User: How can a binder grip a helical surface that mixes small side chains with exposed hydrophobic ones and has charges at its edges? The target is acetyl-coenzyme A synthetase from Mycolicibacterium, possibly just one domain, and the binder is an 87-residue minibinder.

Target: MSALLTAHWNTVTGALWVKCTSSGDVIADVNGVVDELGAYAALTSAGFSRRANWLIVPGAPHLRSLDVTRTA

Starting binder: SNNNPSMRTYWADVVFRGKTHRGALVINKITGRAEVFIEVGDRVIIATAAITLKDGLPVDFEILEAEPEYVELVRAFVRRVLKEANN

Backbone model:
Amino acid sequence: MSALLTAHWNTVTGALWVKCTSSGDVIADVNGVVDELGAYAALTSAGFSRRANWLIVPGAPHLRSLDVTRTA
Amino acid sequence: SNNNPSMRTYWADVVFRGKTHRGALVINKITGRAEVFIEVGDRVIIATAAITLKDGLPVDFEILEAEPEYVELVRAFVRRVLKEANN
């Protein structure tokens, strides 16, 4: 059974982090992520695979979320 | 921040059918499995490839998964990465 992981990306600050949904722990972070291409590259380089496209977080137009798994 | 030392990212621009596309190829240097991300208009398309490494350098490739309409763009992009990496 795999832990549920969510990546978050603030498109204004450039911060990207991966959070374990059940514990709330941040298990990865990256700075300087300025566009969507960079966000995919950073996520993949950090060892995470996406399950979908980035979604806009309701009520937070600068914040994106994306369900991910650890790359095998 | 966490880094994975087995992962290597290559950035390149490719000109395809008269348009310049910026992209990234992210290789797992242990497995040779790679993900390819290419800007097309206002979206990013995604593909996967197997990369053959020689002395840590990418020397050949095979596209594993790509949307049919983007296969030739993906191939052109990966070829460009290989050319620049061996420059």

Model: It has to cover nonpolar surface while leaving polar groups with partners or water. The starting binder lays its strands across the target's L37, Y40, A41, T44 and S45, between the target's charged D35 and R50. All structures and binding effects here are computed, not measured. Each mutant is compared with the parent, the best design up to that point.

User: What do the binder substitutions V26->A, E35->R and I46->V do together?

Model: They are predicted to weaken binding greatly. In the parent, these strand residues cover the target's Y40, A41, T44, S45 and R50. The mutant cannot be placed reliably, so its contacts offer no explanation.

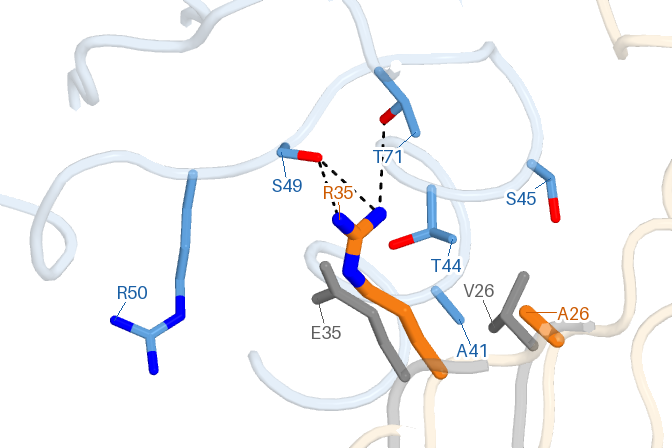
V26->A and E35->R near the target's A41, T44 and S45, with old side chains gray, new ones orange and target residues blue. Here and below, any dashes link polar atoms that lie close in one sampled model; the text follows the consensus of the predictions, so the two can differ.

User: What about E39->A, on strand 3?

Model: Weaker binding is predicted. The binder's E39 lies against the target's L37, close to the like charge of the target's D35. Alanine removes that repulsion but keeps no steady contact, and the binder's R22 loses its salt bridge to D35. Those losses apparently outweigh the relief.

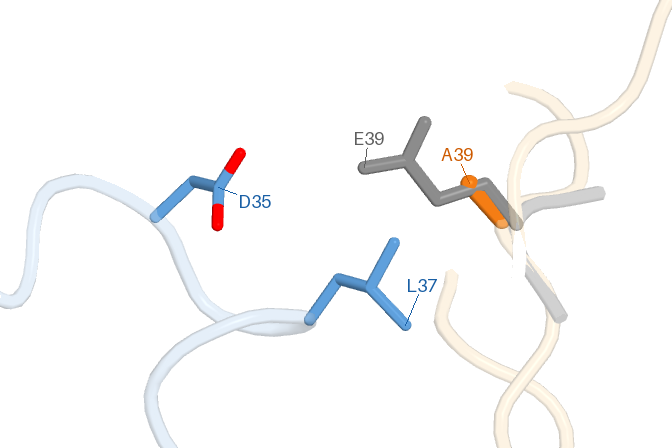
E39->A beside the target's D35 and L37.

User: And N2->W, in the N-terminal loop?

Model: This is predicted to strengthen binding, and the mutant becomes the parent. Asparagine only grazes the target, whereas tryptophan settles against the target's L16, A28, D29, V30, A42, L43 and A46 and hydrogen-bonds to the backbone of A42. An indole plausibly suits this mostly nonpolar patch because it pairs a broad face with an NH donor. The binder's N3 and N4 also gain hydrogen bonds to the target's S45.

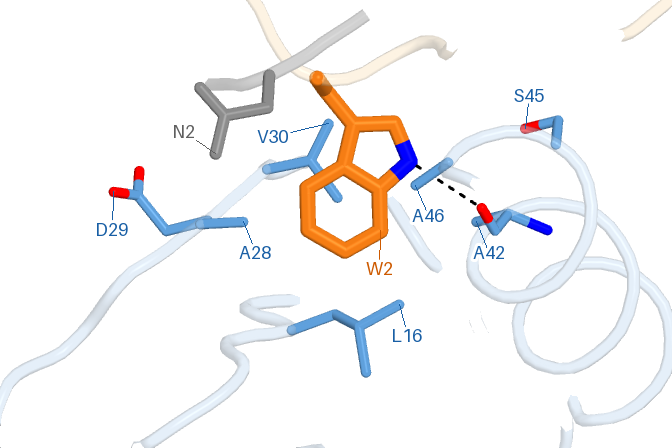
N2->W among the target's L16, A28, V30, A42 and A46.

User: How does E35->A on strand 3 fare?

Model: It is predicted to be damaging. Glutamate rests on the target's T44, which alanine hardly reaches, and both loop hydrogen bonds to the target's S45 disappear. Glutamate's methylene groups may supply useful packing.

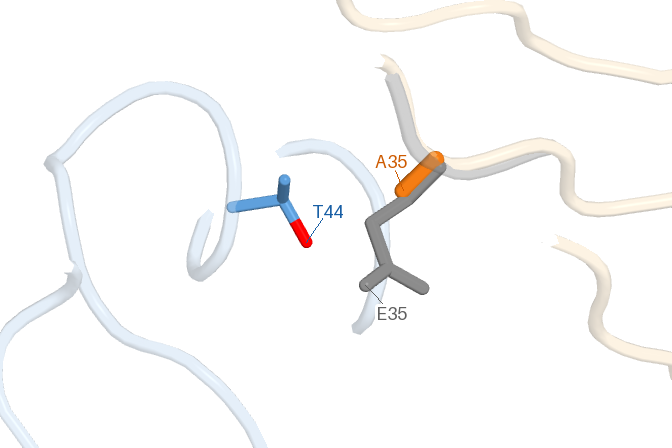
E35->A next to the target's T44.

User: What happens with W11->M, N28->S and I46->E?

Model: Binding is predicted to weaken sharply. On strand 1, methionine keeps tryptophan's contact with the target's L37 but loses A41. On strand 4, glutamate trades packing against the target's Y40 and R50 for a salt bridge to R50. Serine drops a faint contact with the target's C-terminus, and the binder's loop loses its bonds to the target's S45. Reduced nonpolar coverage is a plausible cause, though no substitution is isolated.

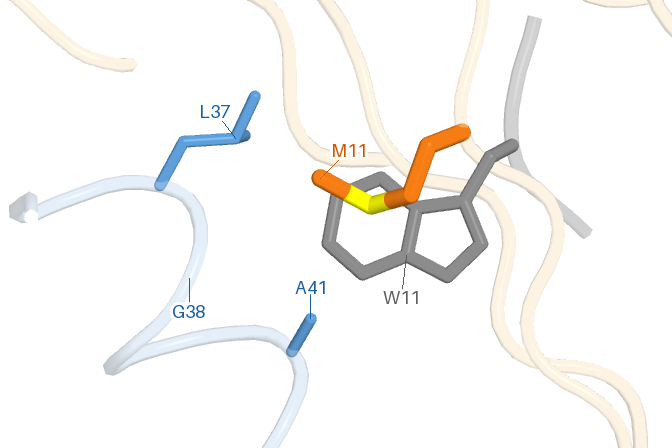
W11->M by the target's L37, G38 and A41.

User: And R22->Y, F37->M and E39->G?

Model: This set is predicted to be very damaging. Tyrosine on strand 2 still meets the target's L37 but cannot replace arginine's salt bridge to the target's D35, and glycine scarcely reaches L37. Methionine keeps phenylalanine's contacts with the target's Y40 and T44 and adds A41. The loop bonds to the target's S45 also go, so several losses may contribute.

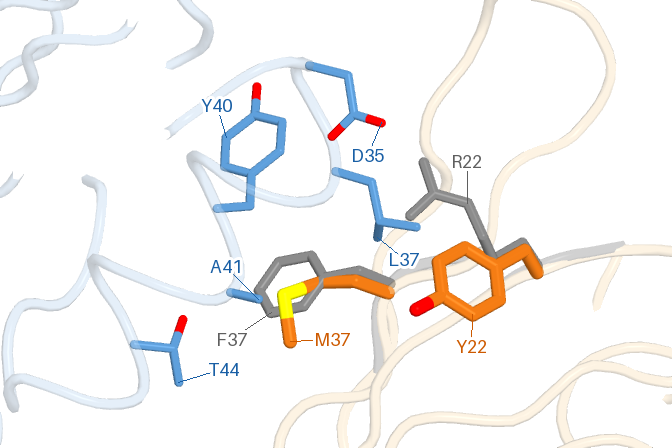
F37->M and R22->Y with the target's D35, L37, Y40 and T44.

User: What of T9->V, V26->Q and N28->S, on strands 1 and 2?

Model: Much weaker binding is predicted, with no dependable model of the complex. The parent's T9 and N28 only brush the target, while its V26 sits on the target's A41, T44 and S45. A longer, polar glutamine may fit poorly there, but that is conjecture.

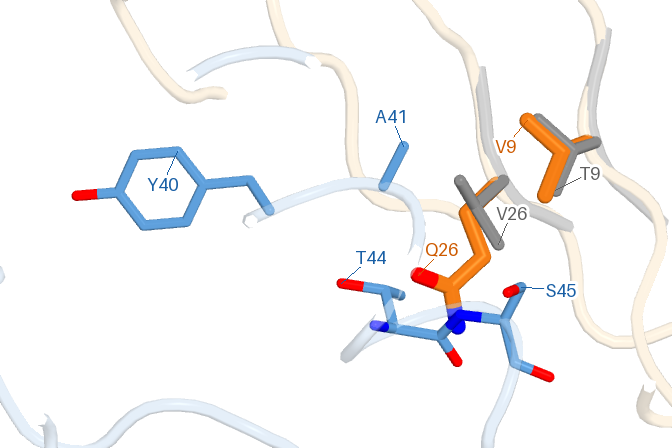
V26->Q and T9->V, laid onto the parent's pose, near the target's A41, T44 and S45.

User: How about W2->V, N3->S and I38->F?

Model: Together they are predicted to weaken binding severely. Of tryptophan's whole patch, valine retains only the target's A28, and serine loses asparagine's hydrogen bond to the target's S45. Binder position 38 stays peripheral with either side chain. The loop changes look the likelier cause.

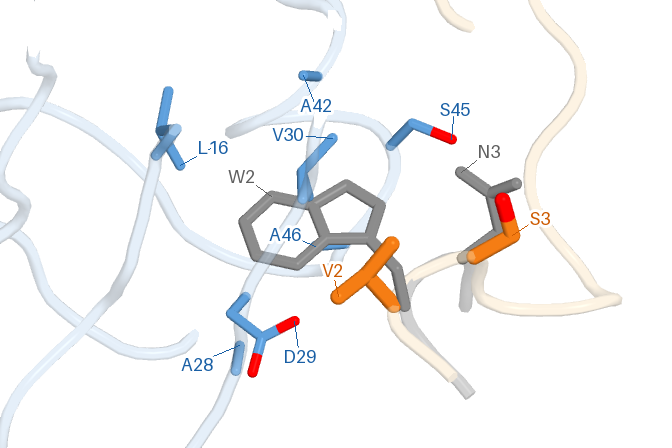
W2->V and N3->S near the target's A28, V30, A42 and S45.

User: What does I46->S do alone?

Model: It is predicted to weaken binding. Serine hydrogen-bonds to the target's R50 but gives up isoleucine's packing against the target's Y40 and R50, and the binder's N3 loses its hydrogen bond. An exposed polar bond competes with water and probably does not repay the lost packing.

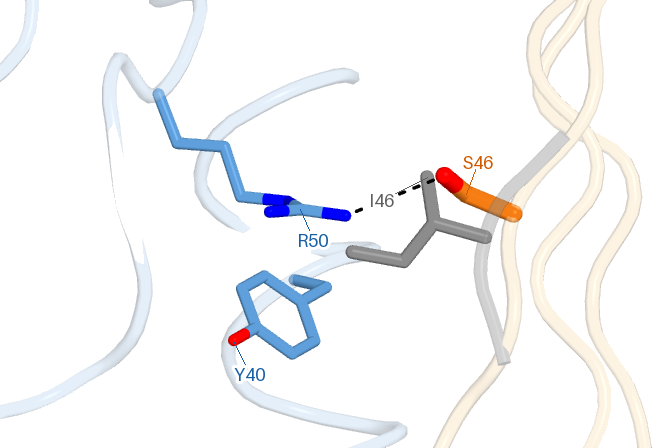
I46->S beside the target's Y40 and R50.

User: And E39->R?

Model: The charge reversal is predicted to be tolerated, leaving binding about level, so the parent stays. Arginine gives up contact with the target's L37 and forms a salt bridge with the target's D35, while the binder's R22 loses its own. One bridge replaces another, which may explain the even result.

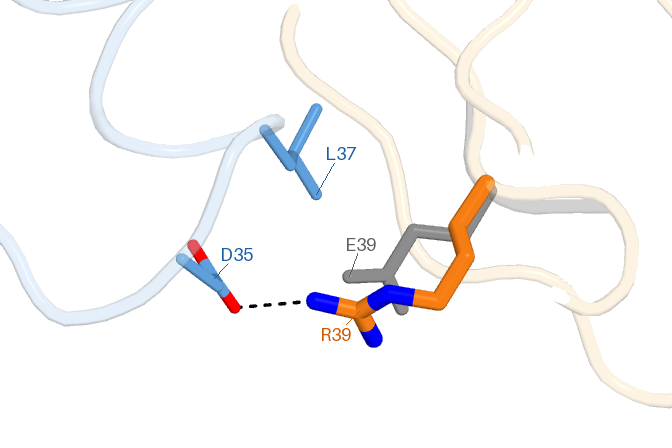
E39->R beside the target's D35 and L37.

User: What comes of W11->Y, V26->L and V44->Y?

Model: They are predicted to be highly damaging. The binder's Y11 loses the target's A41, and its L26 loses the target's S45. On strand 4, Y44 keeps valine's contacts with the target's E36, L37 and Y40 and adds a backbone hydrogen bond to the target's N53. The binder's W2 and N3 lose hydrogen bonds, suggesting that the altered sheet seats differently.

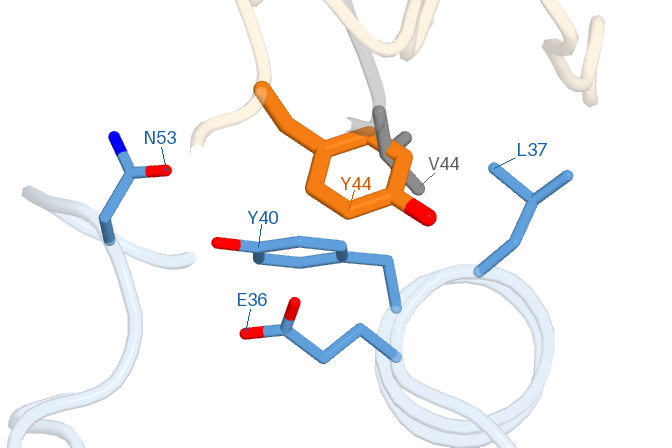
V44->Y with the target's E36, L37, Y40 and N53.

User: And G23->W, V26->Y and V44->I?

Model: Predicted binding weakens greatly, and no trustworthy arrangement emerges. All three enlarge strand residues near the target's helix, where the parent's two valines already make contact. Crowding is possible, but there are no new contacts to confirm it.

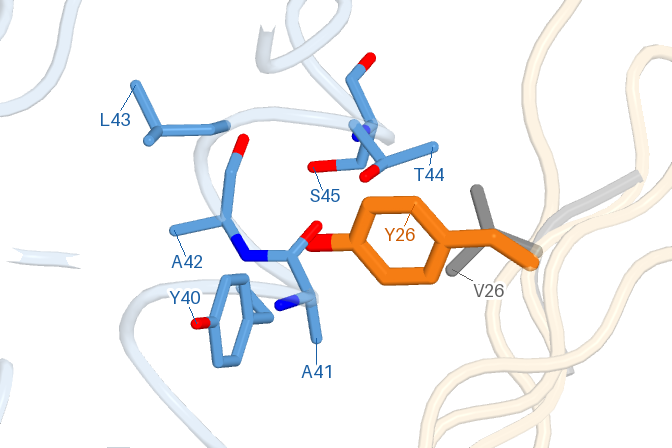
V26->Y, laid onto the parent's pose, near the target's Y40, A41, T44 and S45.

User: What about N4->D, E39->R and I46->Y?

Model: The combination is predicted to be advantageous, and all three carry forward into the new parent. Aspartate preserves asparagine's backbone bond to the target's S45 and its contact with A46. Arginine again takes over the bridge to the target's D35. Tyrosine leaves the target's Y40 but lies against R50, which the binder's F37 now also reaches, and the binder's E35 gains a hydrogen bond to the target's S49. Since E39->R alone is neutral, the gain probably involves one or both of the others.

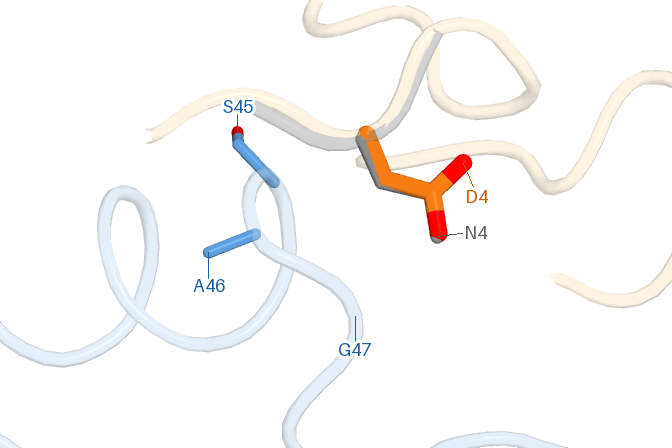
N4->D near the target's S45, A46 and G47.

User: What if W2->N, D4->N and Y46->I restore the starting residues?

Model: That is predicted to weaken binding substantially. Neither asparagine holds a steady contact. Isoleucine regains the target's Y40, but the binder's E35 loses its bond to the target's S49, and its F37 leaves the target's R50. Because the binder's N4 can engage the target when W2 is present, tryptophan appears to anchor the loop.

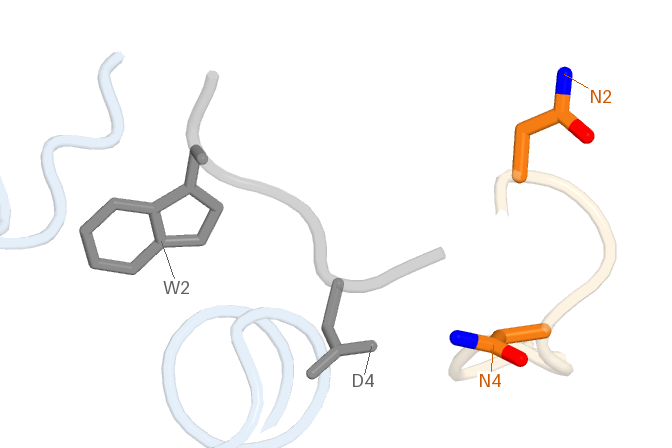
W2->N and D4->N, with the old binder laid onto the new pose and no target residue near enough to draw.

User: How do M7->I, F37->Y and Y46->R fare?

Model: They are predicted to be strongly damaging. Isoleucine on strand 1 keeps the target's S45 but loses T44. Tyrosine hydrogen-bonds to that threonine but, unlike phenylalanine, packs only against the target's Y40. Arginine hardly meets the target's R50, perhaps through charge repulsion. Their shares cannot be separated.

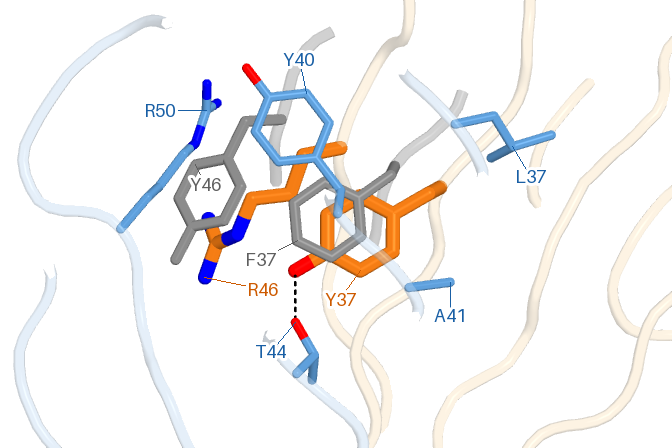
F37->Y and Y46->R with the target's Y40, T44 and R50.

User: And N3->S, G23->Q and D42->F?

Model: A large weakening is predicted, although these binder positions touch the target lightly at most, before or after. The effect may be indirect: the binder's W2 and E35 lose their hydrogen bonds, and the bridge to the target's D35 passes from the binder's R39 back to R22.

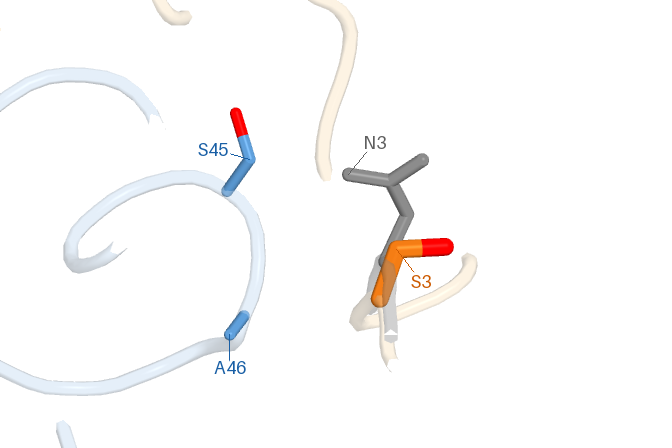
N3->S beside the target's S45 and A46.

User: What does W2->M do?

Model: Methionine is predicted to weaken binding. It reaches the target's A28, D29, V30 and A46 but loses L16, A42 and L43, along with the backbone hydrogen bond. A flexible hydrophobic chain seems only a partial substitute for indole.

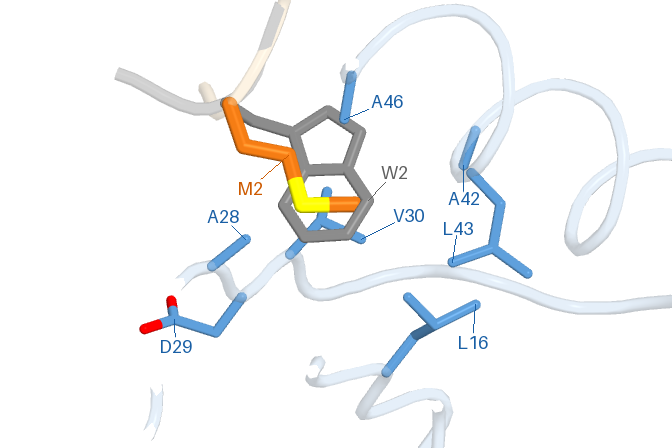
W2->M among the target's L16, A28, V30, A42 and L43.

User: And W2->F with D4->E and I38->F?

Model: This mutant is predicted to be very damaging. The binder's F2 covers most of tryptophan's patch but misses the target's L43 and cannot donate the bond to the target's A42. The binder's E4 and F38 make the same contacts as their predecessors. These modest differences do not fully explain so large a drop.

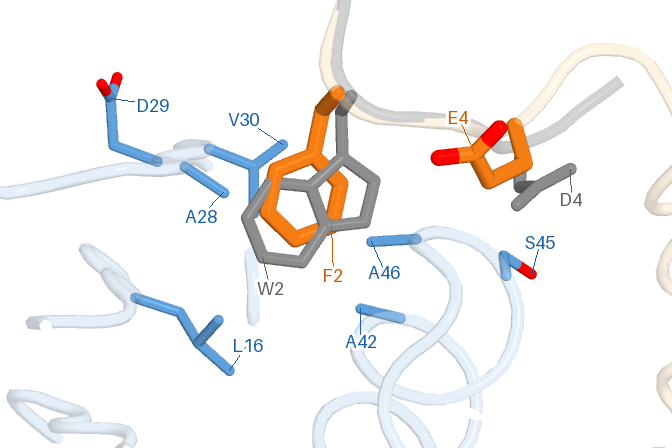
W2->F and D4->E near the target's L16, V30, A42 and S45.

User: What about E35->Y, R39->Q and Y46->H?

Model: They are predicted to weaken binding markedly. Tyrosine contacts the target's T44 and T71 but loses the bond to S49, and glutamine forfeits the bridge to the target's D35. Histidine adds contact with the target's Y40 and a hydrogen bond to R50, yet the binder's W2 loses packing against the target's L16, D29 and V30. The local gains apparently fail to cover these losses.

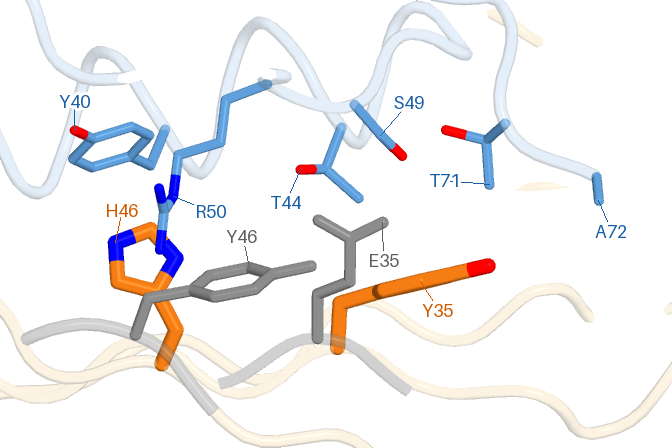
E35->Y and Y46->H with the target's Y40, T44, S49, R50 and T71.

User: Which design is best overall?

Model: The one carrying N2->W, N4->D, E39->R and I46->Y. It is predicted to bind far better than the start, with a confidently modelled interface.

Final binder: SWNDPSMRTYWADVVFRGKTHRGALVINKITGRAEVFIRVGDRVIYATAAITLKDGLPVDFEILEAEPEYVELVRAFVRRVLKEANN

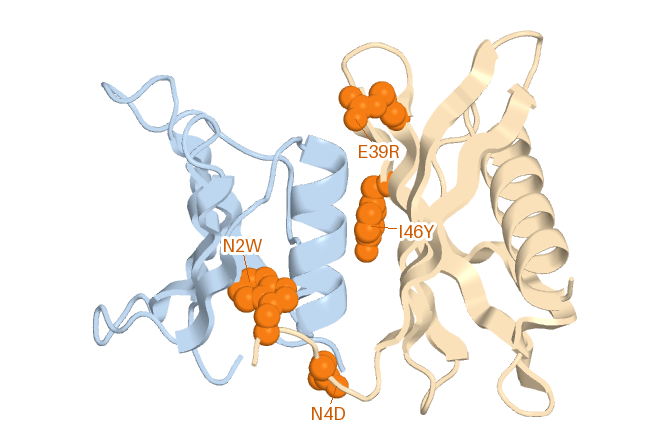
The final complex, with the target pale blue, the binder pale orange and side chains that differ from the start as orange spheres.

User: So what does this target want from a binder?

Model: The predictions most clearly favor tryptophan at binder position 2, covering the patch around the target's L16, V30 and L43 and bonding to the backbone of A42. Nearby, the backbone of binder residue 4 pairs with the target's S45.

On the binder's sheet, they favor glutamate at 35 against the target's T44 and S49, and a sizeable packing residue at 46, tyrosine or isoleucine, against the target's R50. An arginine at binder position 22 or 39 can pair with the target's D35. The binder's M7, W11, V26, F37 and V44 cover the helix and seem worth keeping, though that evidence comes only from combined substitutions.

The predictions disfavor shrinking the binder's W2, cutting its positions 35 or 39 to alanine, and trading packing at its position 46 for a polar bond. Every mutant that replaces the binder's V26, whether with something smaller, larger or more polar, is predicted to bind far more weakly.